Much of this target site is greasy. Phenylalanine, methionine, isoleucine and leucine side chains line it, mostly on helices, with only a few small polar residues and some backbone among them. A binder has to cover that surface with non-polar side chains of the right size, and still offer suitable partners to the polar groups. How can a nanobody, with three short loops (CDR1, CDR2 and CDR3) on a fixed framework, do both?

The target is a putative sterol carrier protein from Clostridia. Every structure and every effect on binding described here is computed by a structure prediction model that judges the interface; nothing is measured.

Target sequence: MFTLEETVEKLKENISAPPGMEATTATYQFILEGDGGGNYILKFQDGRGSIEQGTAENPDVTITMQVSDFIDLVSGKLNAITAFMTGKLTISGDFNLALKLQSLL

Starting nanobody: QVQLQESGGGLVQAGGSLRLSCAASGNTSSIIHMGWYRQAPGKEREFVAGIYGSLTVYADSVKGRFTISRDNAKNTVYLQMNSLKPEDTAVYYCAAFVNTDGRWYWGQGTQVTVSS

Folding the sequences together gives this model.
Amino acid sequence: MFTLEETVEKLKENISAPPGMEATTATYQFILEGDGGGNYILKFQDGRGSIEQGTAENPDVTITMQVSDFIDLVSGKLNAITAFMTGKLTISGDFNLALKLQSLL
Amino acid sequence: QVQLQESGGGLVQAGGSLRLSCAASGNTSSIIHMGWYRQAPGKEREFVAGIYGSLTVYADSVKGRFTISRDNAKNTVYLQMNSLKPEDTAVYYCAAFVNTDGRWYWGQGTQVTVSS
Repeated sequence: MFTLEETVEKLKENISAPPGMEATTATYQFILEGDGGGNYILKFQDGRGSIEQGTAENPDVTITMQVSDFIDLVSGKLNAITAFMTGKLTISGDFNLALKLQSLL
Repeated sequence: QVQLQESGGGLVQAGGSLRLSCAASGNTSSIIHMGWYRQAPGKEREFVAGIYGSLTVYADSVKGRFTISRDNAKNTVYLQMNSLKPEDTAVYYCAAFVNTDGRWYWGQGTQVTVSS
């Protein structure tokens, strides 16, 4: 069982030099609802990804989910497409960019 | 714009079978997901089964009993429901997600009632 802190650390590793994202420049807003949640910004540029706490002014895509579902997603307990189909993950903005991210989670 | 037309609901005894159909029309080339959702009285709508590309996914409560399939030539998805139980009683909704506009489209729903 992962904590949110462990989950964010795993995500940092997954996105720091992500395969398949070498030419991607994008800003992702995560809105994690529920106890212990928060807002996180993932940025990809120059073949590198980073994550920081905060709210972007103009994200390319916004992903909203409960913090517990986010932990399950990144830890491998919940499949991203399943989460999308079941409504545990909602997407606003560029859906194709969301699809690019799914393989890193 | 996408329109969804459901059919195949009805009354069936426990242990029986039904096959639901959902035909999509309109701008169907950008549909990336079609699926079935259901809502029982007094409950929230829940996922039943879905198709995304070549991937099929089932809710745990229906796995092994329900089968989703697609006929791309007809832009139609089907839900074969076997070994039906009273707890499967609900309004079943077809849904589609369109990539190009980022929207969900829903059918009107079809009632499935399973009597003991």

Residues are numbered sequentially along each chain, not by an antibody scheme. In the starting model, the binder's Ile32 and His33 (CDR1) rest on the target's Phe95 and Met85 respectively. Tyr52 (CDR2) spans Ile81, Phe84, Met85 and Phe95, Leu55 touches Ile81, and Val57 touches Met85. Phe97 (CDR3) covers Phe84 and Phe95, and Trp104 covers Phe84. From the framework, Phe47 lies on Met85 and Thr86, while the side chain of Tyr37 hydrogen-bonds to the backbone of Met85.

What happens when Gly50Asp and Tyr52Phe, both in CDR2, enter the starting nanobody together? The pair is expected to reduce affinity, so the start remains the best design so far. Gly50 only grazes the target's Met85, whereas Tyr52 reaches four target residues; with both replaced, the model settles on no pose it trusts. A charged aspartate beside non-polar Met85 is a plausible culprit, but the pair cannot separate it from the loss of the tyrosine hydroxyl.

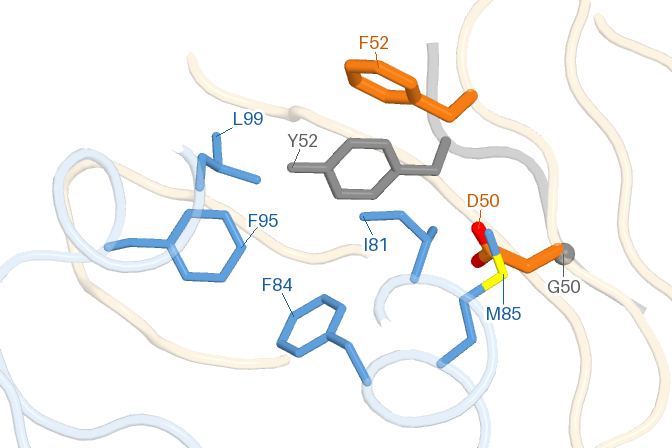
Close-up of Tyr52Phe and Gly50Asp laid onto the earlier design's pose, with old side chains gray, new ones orange, and the target's Ile81, Phe84, Met85, Phe95 and Leu99 blue. These views use one predicted model apiece and draw its polar contacts as dashes; some don't hold up in repeat predictions, and the text doesn't count them.

How does the start respond to Met34Thr in CDR1 combined with Val57Asn in CDR2? Affinity is expected to fall, and neither replacement is kept. Met34 has no lasting contact with the target, while Val57 sits on Met85; the candidate yields no reliable placement for either new side chain. Polar asparagine is probably a poorer neighbor for Met85 than valine, though Met34Thr may share the blame.

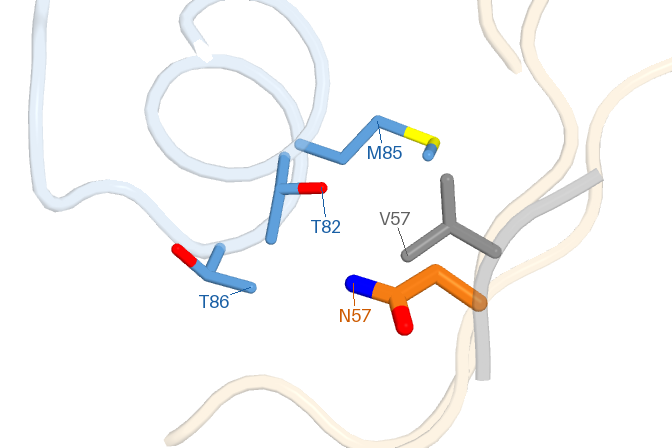
Close-up of Val57Asn near the target's Thr82, Met85 and Thr86.

Can CDR2 take Tyr52Asp and Val57Pro at once? This candidate, too, is expected to reduce affinity, and the start stands. Tyr52 touches Ile81, Phe84, Met85 and Phe95 on the target, and Val57 touches Met85, but the replaced loop has no dependable modelled position. A negative charge likely suits that non-polar cluster badly; how much the proline adds is unknown.

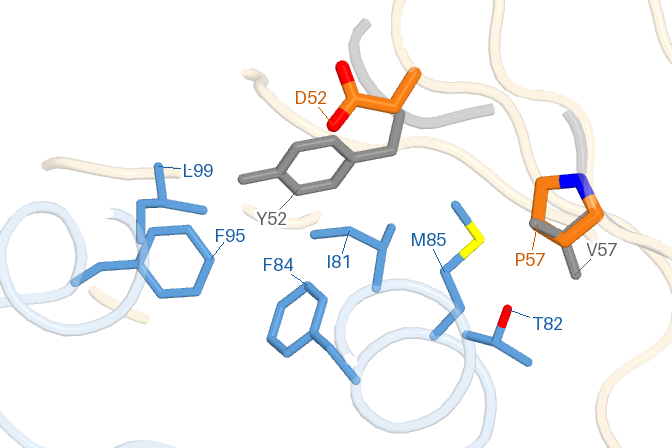
Close-up of Tyr52Asp and Val57Pro laid onto the earlier design's pose, with the target's Ile81, Thr82, Phe84, Met85, Phe95 and Leu99.

What do Ile32Val in CDR1 and Gly102Ser in CDR3 do as a pair? They are expected to enhance affinity, and both are carried forward in the new best design. Val32 keeps the contact that Ile32 has with the target's Phe95. Position 102, which has no lasting contact as glycine, gains a side-chain hydrogen bond to the backbone of Gly93, and the binder's His33 now reaches Phe84 as well as Met85. The new hydrogen bond may well help, but the two replacements are not tested apart.

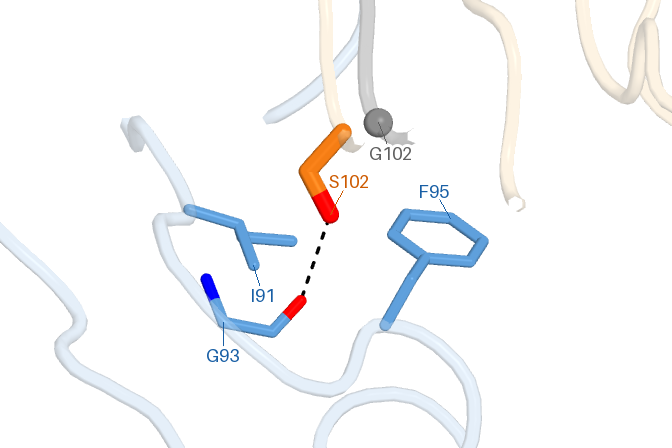
Close-up of Gly102Ser near the target's Ile91, Gly93 and Phe95.

Do the same two positions accept Val32Ala and Ser102Tyr? A large loss of affinity is expected, so Val32 and Ser102 stay. Before the change, Val32 lies on the target's Phe95 and Ser102 hydrogen-bonds to the backbone of Gly93; afterwards, no trustworthy pose shows either contact. Alanine offers Phe95 less non-polar surface and tyrosine is far bulkier than serine, so either could be responsible.

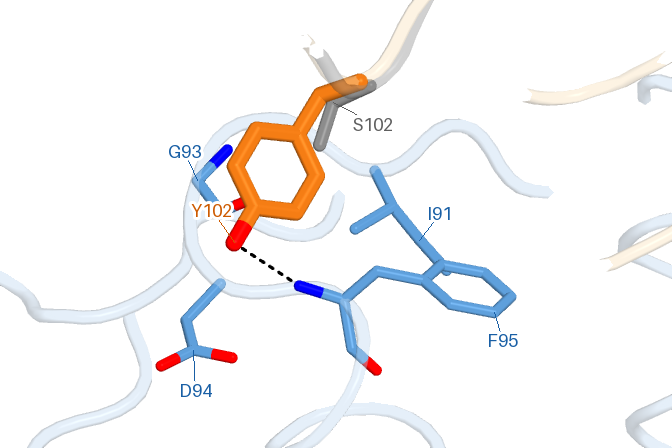
Close-up of Ser102Tyr near the target's Ile91, Gly93, Asp94 and Phe95.

Val57 in CDR2 is non-polar, and so is methionine: what does Val57Met do on its own? It is expected to reduce affinity, and Val57 is retained. Valine rests on the target's Met85, but the model cannot place the methionine confidently. Since both side chains are non-polar, the greater length and flexibility of methionine are the likelier problem.

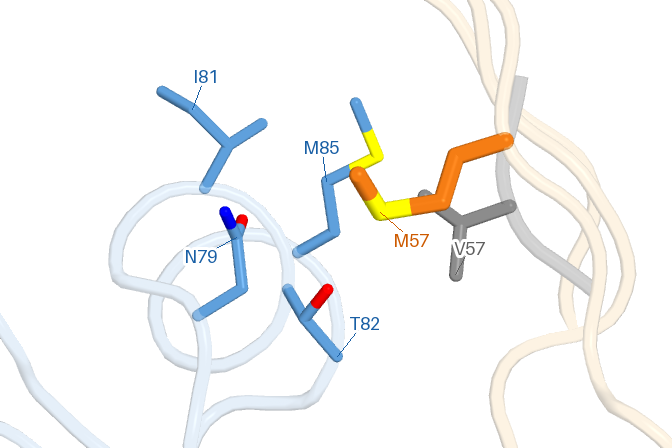
Close-up of Val57Met near the target's Asn79, Ile81, Thr82 and Met85.

What does His33Tyr in CDR1 do to the best design so far? The replacement is expected to enhance affinity, and Tyr33 is carried forward. Tyrosine covers the same target residues as histidine, Phe84 and Met85. Around it, the binder's Ser102 gains contact with Ser92, while Tyr52 leaves Met85 and Asn99 gives up a hydrogen bond to the target's Asn96. The larger aromatic ring presumably covers the two non-polar residues better, enough to outweigh those losses.

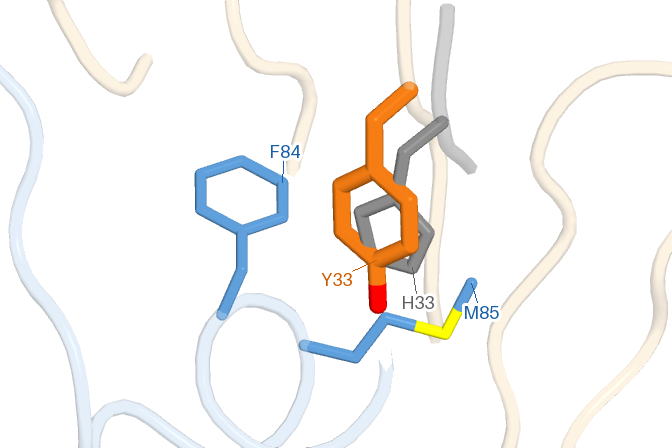
Close-up of His33Tyr near the target's Phe84 and Met85.

How does the nanobody fare with Tyr33Val in CDR1 and Phe97Ile in CDR3? Affinity is expected to drop steeply, and both aromatic residues remain. Tyr33 covers Phe84 and Met85, but Val33 holds only Met85; Ile97 still touches Phe84 and Phe95, as Phe97 does. The whole pose shifts: Tyr37 and Trp104 move onto Met85, Val57 trades Met85 for Ile81, and Tyr52 and Asn99 both lose Phe95. Two smaller side chains in place of aromatic rings probably leave the site less well filled, with the share of each unresolved.

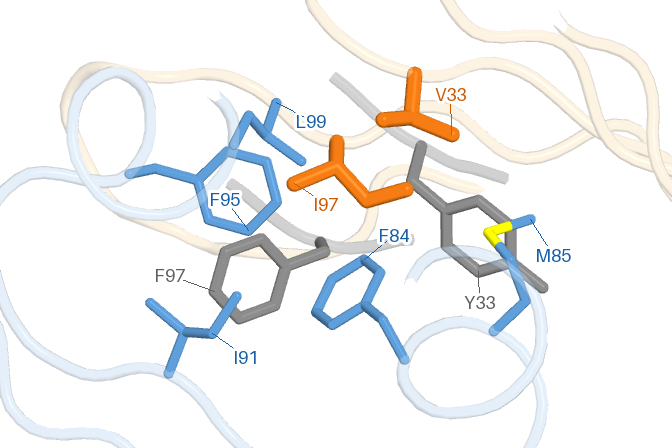
Close-up of Phe97Ile and Tyr33Val near the target's Phe84, Met85, Ile91, Phe95 and Leu99.

What if Phe97Ile is paired with Trp104Met instead, both in CDR3? The candidate is expected to reduce affinity severely, and neither replacement is kept. Phe97 spans the target's Phe84 and Phe95 while Trp104 covers Phe84, and no believable arrangement of their substitutes emerges. Losing two aromatic side chains facing aromatic residues is a reasonable explanation, but the pair does not say which loss matters more.

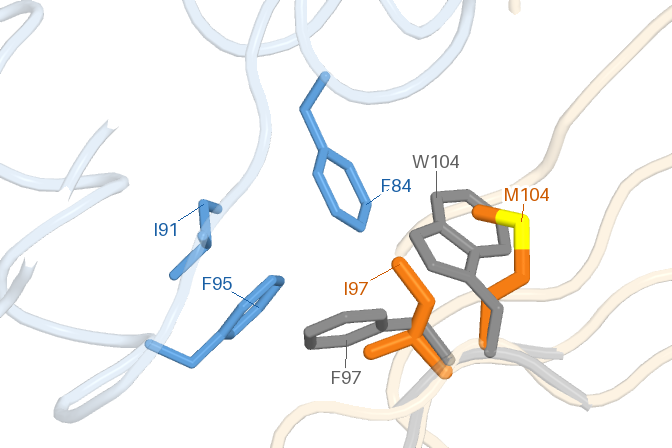
Close-up of Phe97Ile and Trp104Met laid onto the earlier design's pose, with the target's Phe84, Ile91 and Phe95.

How much rests on the side chain at position 33, if Tyr33Gly removes it from CDR1? A great deal, it seems: affinity is expected to fall sharply, and Tyr33 stays. The tyrosine lies over the target's Phe84 and Met85, and with glycine there the model has no firm pose to offer. Glycine has no side chain with which to cover those non-polar residues, which probably accounts for the loss.

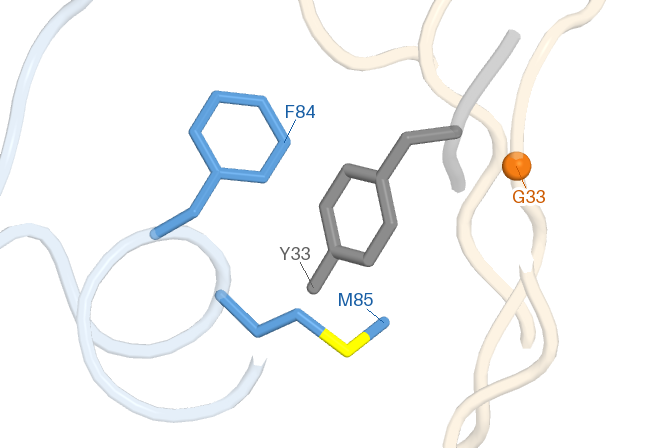
Close-up of Tyr33Gly near the target's Phe84 and Met85.

Gly50 in CDR2 has almost no side chain to lose, so what does Gly50Pro do? It is expected to reduce affinity greatly, and glycine is kept. Gly50 makes only marginal contact with the target's Met85, yet its replacement leaves the complex without a credible pose. Proline is bulkier and far more rigid than glycine, so the loop may no longer hold the shape it needs.

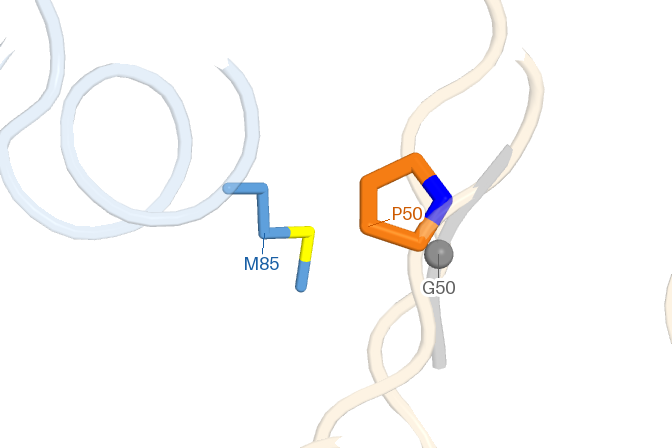
Close-up of Gly50Pro laid onto the earlier design's pose, with the target's Met85.

What follows from Asn99Met in CDR3, a polar side chain exchanged for a non-polar one? The expected result is a marked loss of affinity, and Asn99 remains. Methionine still sits against the target's Phe95, just as asparagine does, but the binder's Ser102 loses its contact with Ser92. Methionine's extra bulk may disturb its surroundings; the kept Phe95 contact shows that touching this residue is not sufficient.

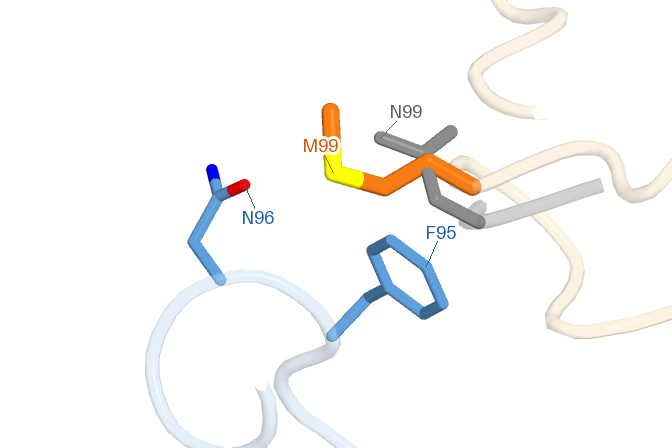
Close-up of Asn99Met near the target's Phe95 and Asn96.

Can CDR3 accommodate Asn99Gln together with Ser102Val? Affinity is expected to suffer heavily, and the best design so far is unchanged. Asn99 touches the target's Phe95; Ser102 touches Ser92 and hydrogen-bonds through its side chain to the backbone of Gly93. None of this can be traced confidently in the new candidate. Valine's side chain cannot form a hydrogen bond, a likely part of the loss, although the longer glutamine may contribute.

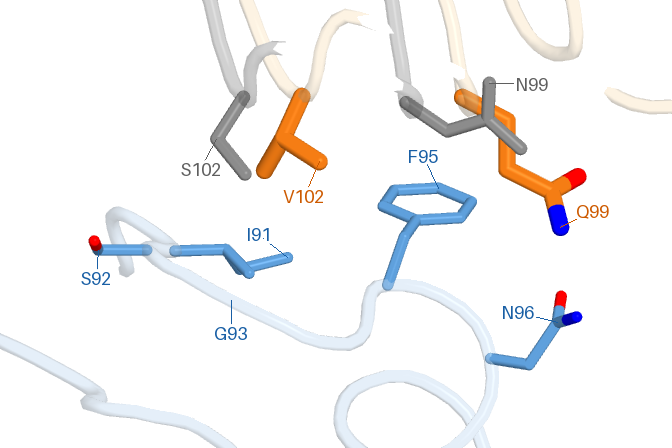
Close-up of Ser102Val and Asn99Gln near the target's Ile91, Ser92, Gly93, Phe95 and Asn96.

What does Tyr52Phe do by itself in CDR2, removing just a hydroxyl? It is expected to reduce affinity, so tyrosine holds its place. Tyr52 now lies on the target's Phe95 and Leu99; Phe52 keeps both and adds Ile81 and Met85, while the binder's Ser102 loses Ser92. More contacts at position 52 accompany a poorer prediction, and the contact list does not explain why.

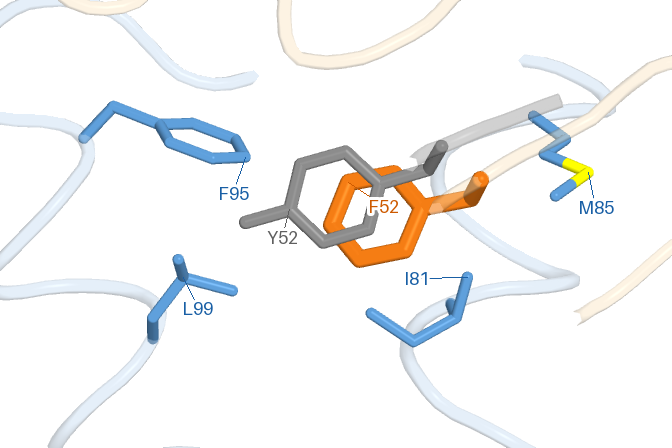
Close-up of Tyr52Phe near the target's Ile81, Met85, Phe95 and Leu99.

And if Tyr52Ile removes the ring altogether? The replacement is expected to enhance affinity, and Ile52 joins the best design so far. Tyrosine touches the target's Phe95 and Leu99, whereas isoleucine gives up both and rests on Met85 instead. A compact, branched, non-polar side chain may simply fit this spot better than a large ring, though the shorter contact list alone would not predict it.

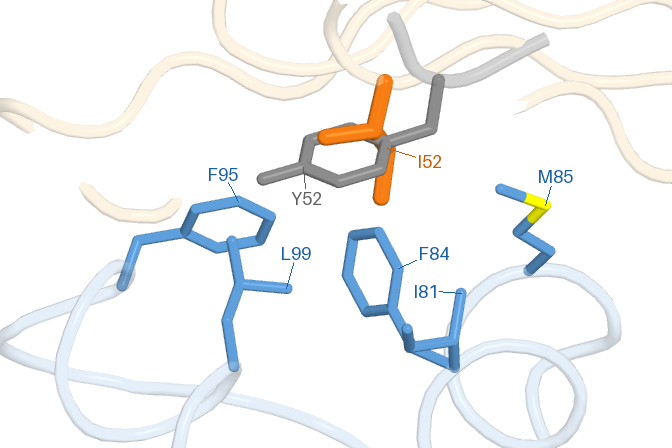
Close-up of Tyr52Ile near the target's Ile81, Phe84, Met85, Phe95 and Leu99.

What becomes of the new design when Ile52Tyr restores the ring in CDR2 and Trp104Phe trims one in CDR3? A large reduction in affinity is expected, and both replacements are dropped. Tyr52 returns to the target's Phe95 and Leu99 and leaves Met85; Phe104 stays on Phe84, as tryptophan does; and Ser102 loses Ser92. The bulky tyrosine is the natural suspect, given the gain just seen with isoleucine, but this pair does not isolate it.

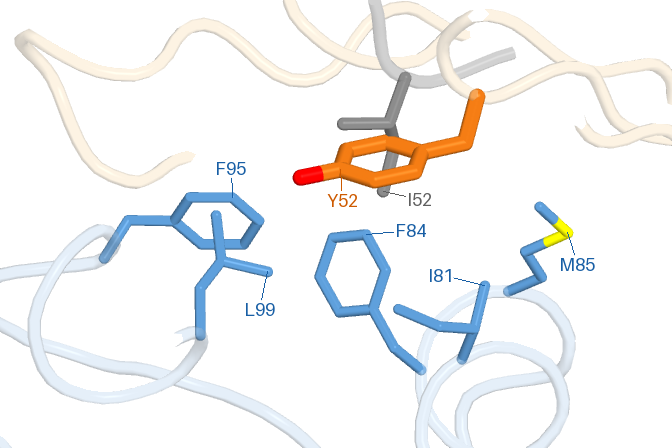
Close-up of Ile52Tyr near the target's Ile81, Phe84, Met85, Phe95 and Leu99.

How does CDR3 respond to Asn99Ser combined with Trp104Phe? Together they are expected to enhance affinity, and both are carried forward. Asn99's side chain hydrogen-bonds to the backbone of Phe95, while Ser99 only skims Gly93 and Phe95. Phe104 keeps the contact with Phe84, and the binder's Ile52 now reaches Phe95. Smaller side chains at 99 and 104 may let the neighboring residues settle more closely, but neither replacement can claim the credit alone.

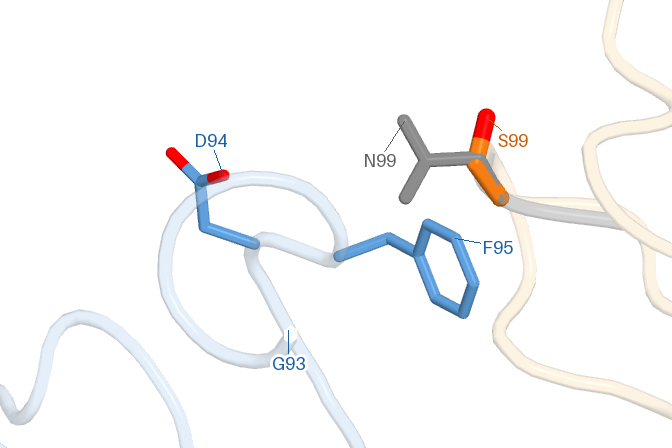
Close-up of Asn99Ser near the target's Gly93, Asp94 and Phe95.

Would more non-polar bulk help CDR2, in the form of Ile51Phe and Val57Leu? Affinity is expected to decline strongly, and Ile51 and Val57 are kept. Ile51 lightly brushes the target's Met85 and Val57 rests on it; with both enlarged, the predicted complex loses any settled pose. Excess size is the probable fault, as all four side chains are non-polar, but its source could be either position.

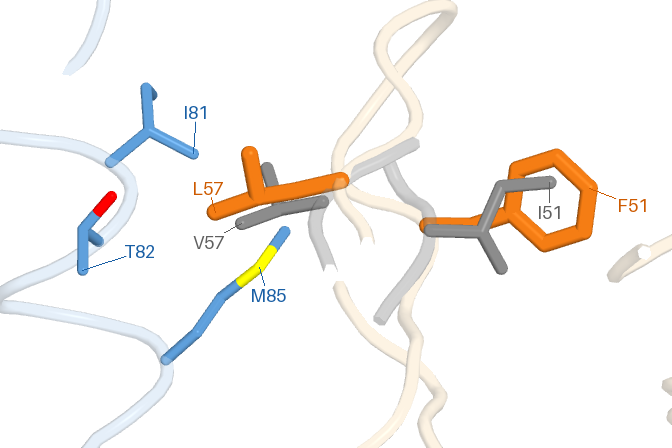
Close-up of Val57Leu and Ile51Phe near the target's Ile81, Thr82 and Met85.

Does position 104 in CDR3 need its ring, or will Phe104Met serve? The replacement is expected to leave affinity essentially unchanged, so it is not adopted and Phe104 stays. Both side chains rest on the target's Phe84. Methionine is flexible and non-polar, which apparently suffices here without aromaticity.

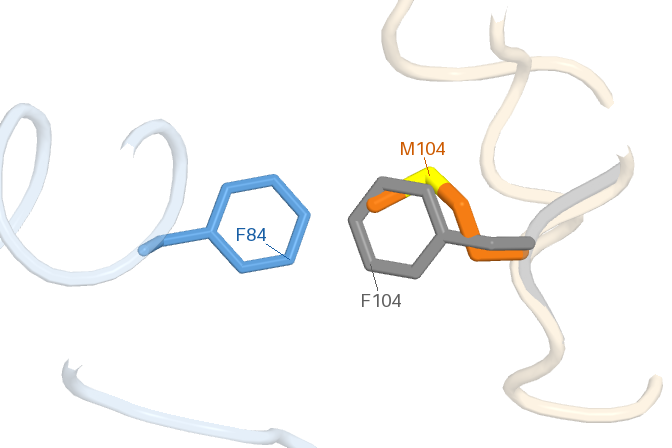
Close-up of Phe104Met near the target's Phe84.

The overall best design therefore carries Ile32Val, His33Tyr, Tyr52Ile, Asn99Ser, Gly102Ser and Trp104Phe, and is expected to enhance affinity by a wide margin over the starting nanobody.

Final nanobody: QVQLQESGGGLVQAGGSLRLSCAASGNTSSIVYMGWYRQAPGKEREFVAGIIGSLTVYADSVKGRFTISRDNAKNTVYLQMNSLKPEDTAVYYCAAFVSTDSRFYWGQGTQVTVSS

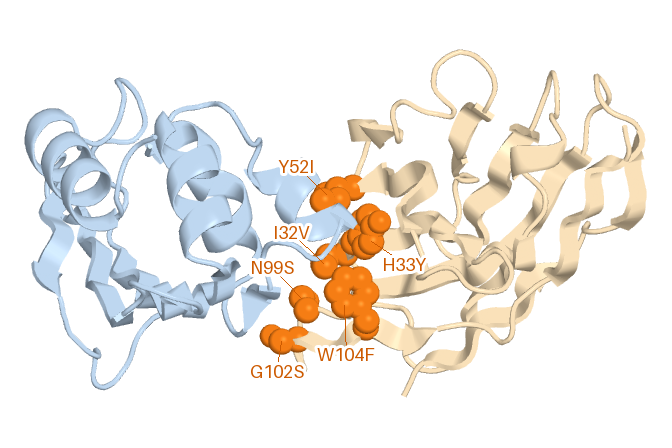
The whole final complex, with the target pale blue, the binder pale orange, and the side chains that differ from the start shown as orange spheres.

What, then, does this target want from a binder? The predictions favor non-polar side chains of well-judged size over its greasy center, with a small polar contact at the edge. Position 33 carries much of the interface: tyrosine over Phe84 and Met85 is preferred to histidine, and glycine is to be avoided. At 52, isoleucine is favored over tyrosine, and tyrosine over phenylalanine; in the final model isoleucine touches Met85, Phe95 and Leu99. Aspartate there looks unwise, though it is tried only alongside another change. At 57, valine on Met85 beats methionine, and asparagine, proline and leucine all appear in losing pairs.

In CDR3, phenylalanine at 97, spanning Phe84 and Phe95, seems worth keeping, since isoleucine features in two large losses, never alone. Position 104 needs a non-polar side chain on Phe84, and phenylalanine and methionine serve about equally. Serine at 102 offers a side-chain hydrogen bond to the backbone of Gly93 and touches Ser92; its arrival coincides with a gain, and tyrosine and valine with losses, always in company. At 99, methionine is clearly disfavored, while small, polar serine belongs to a winning pair. Valine at 32, on Phe95, likewise arrives in a winning pair.

Glycine at 50 should stay, as proline there is costly. Tyr37, Phe47 and Leu55 keep their contacts with Met85, Thr86 and Ile81 throughout the design's improvement, but no replacement tests them. The effects of changing Met34 or Ile51 alone remain open. Above all, the predictions warn against counting contacts: a side chain can touch more of this target and still be expected to bind less well.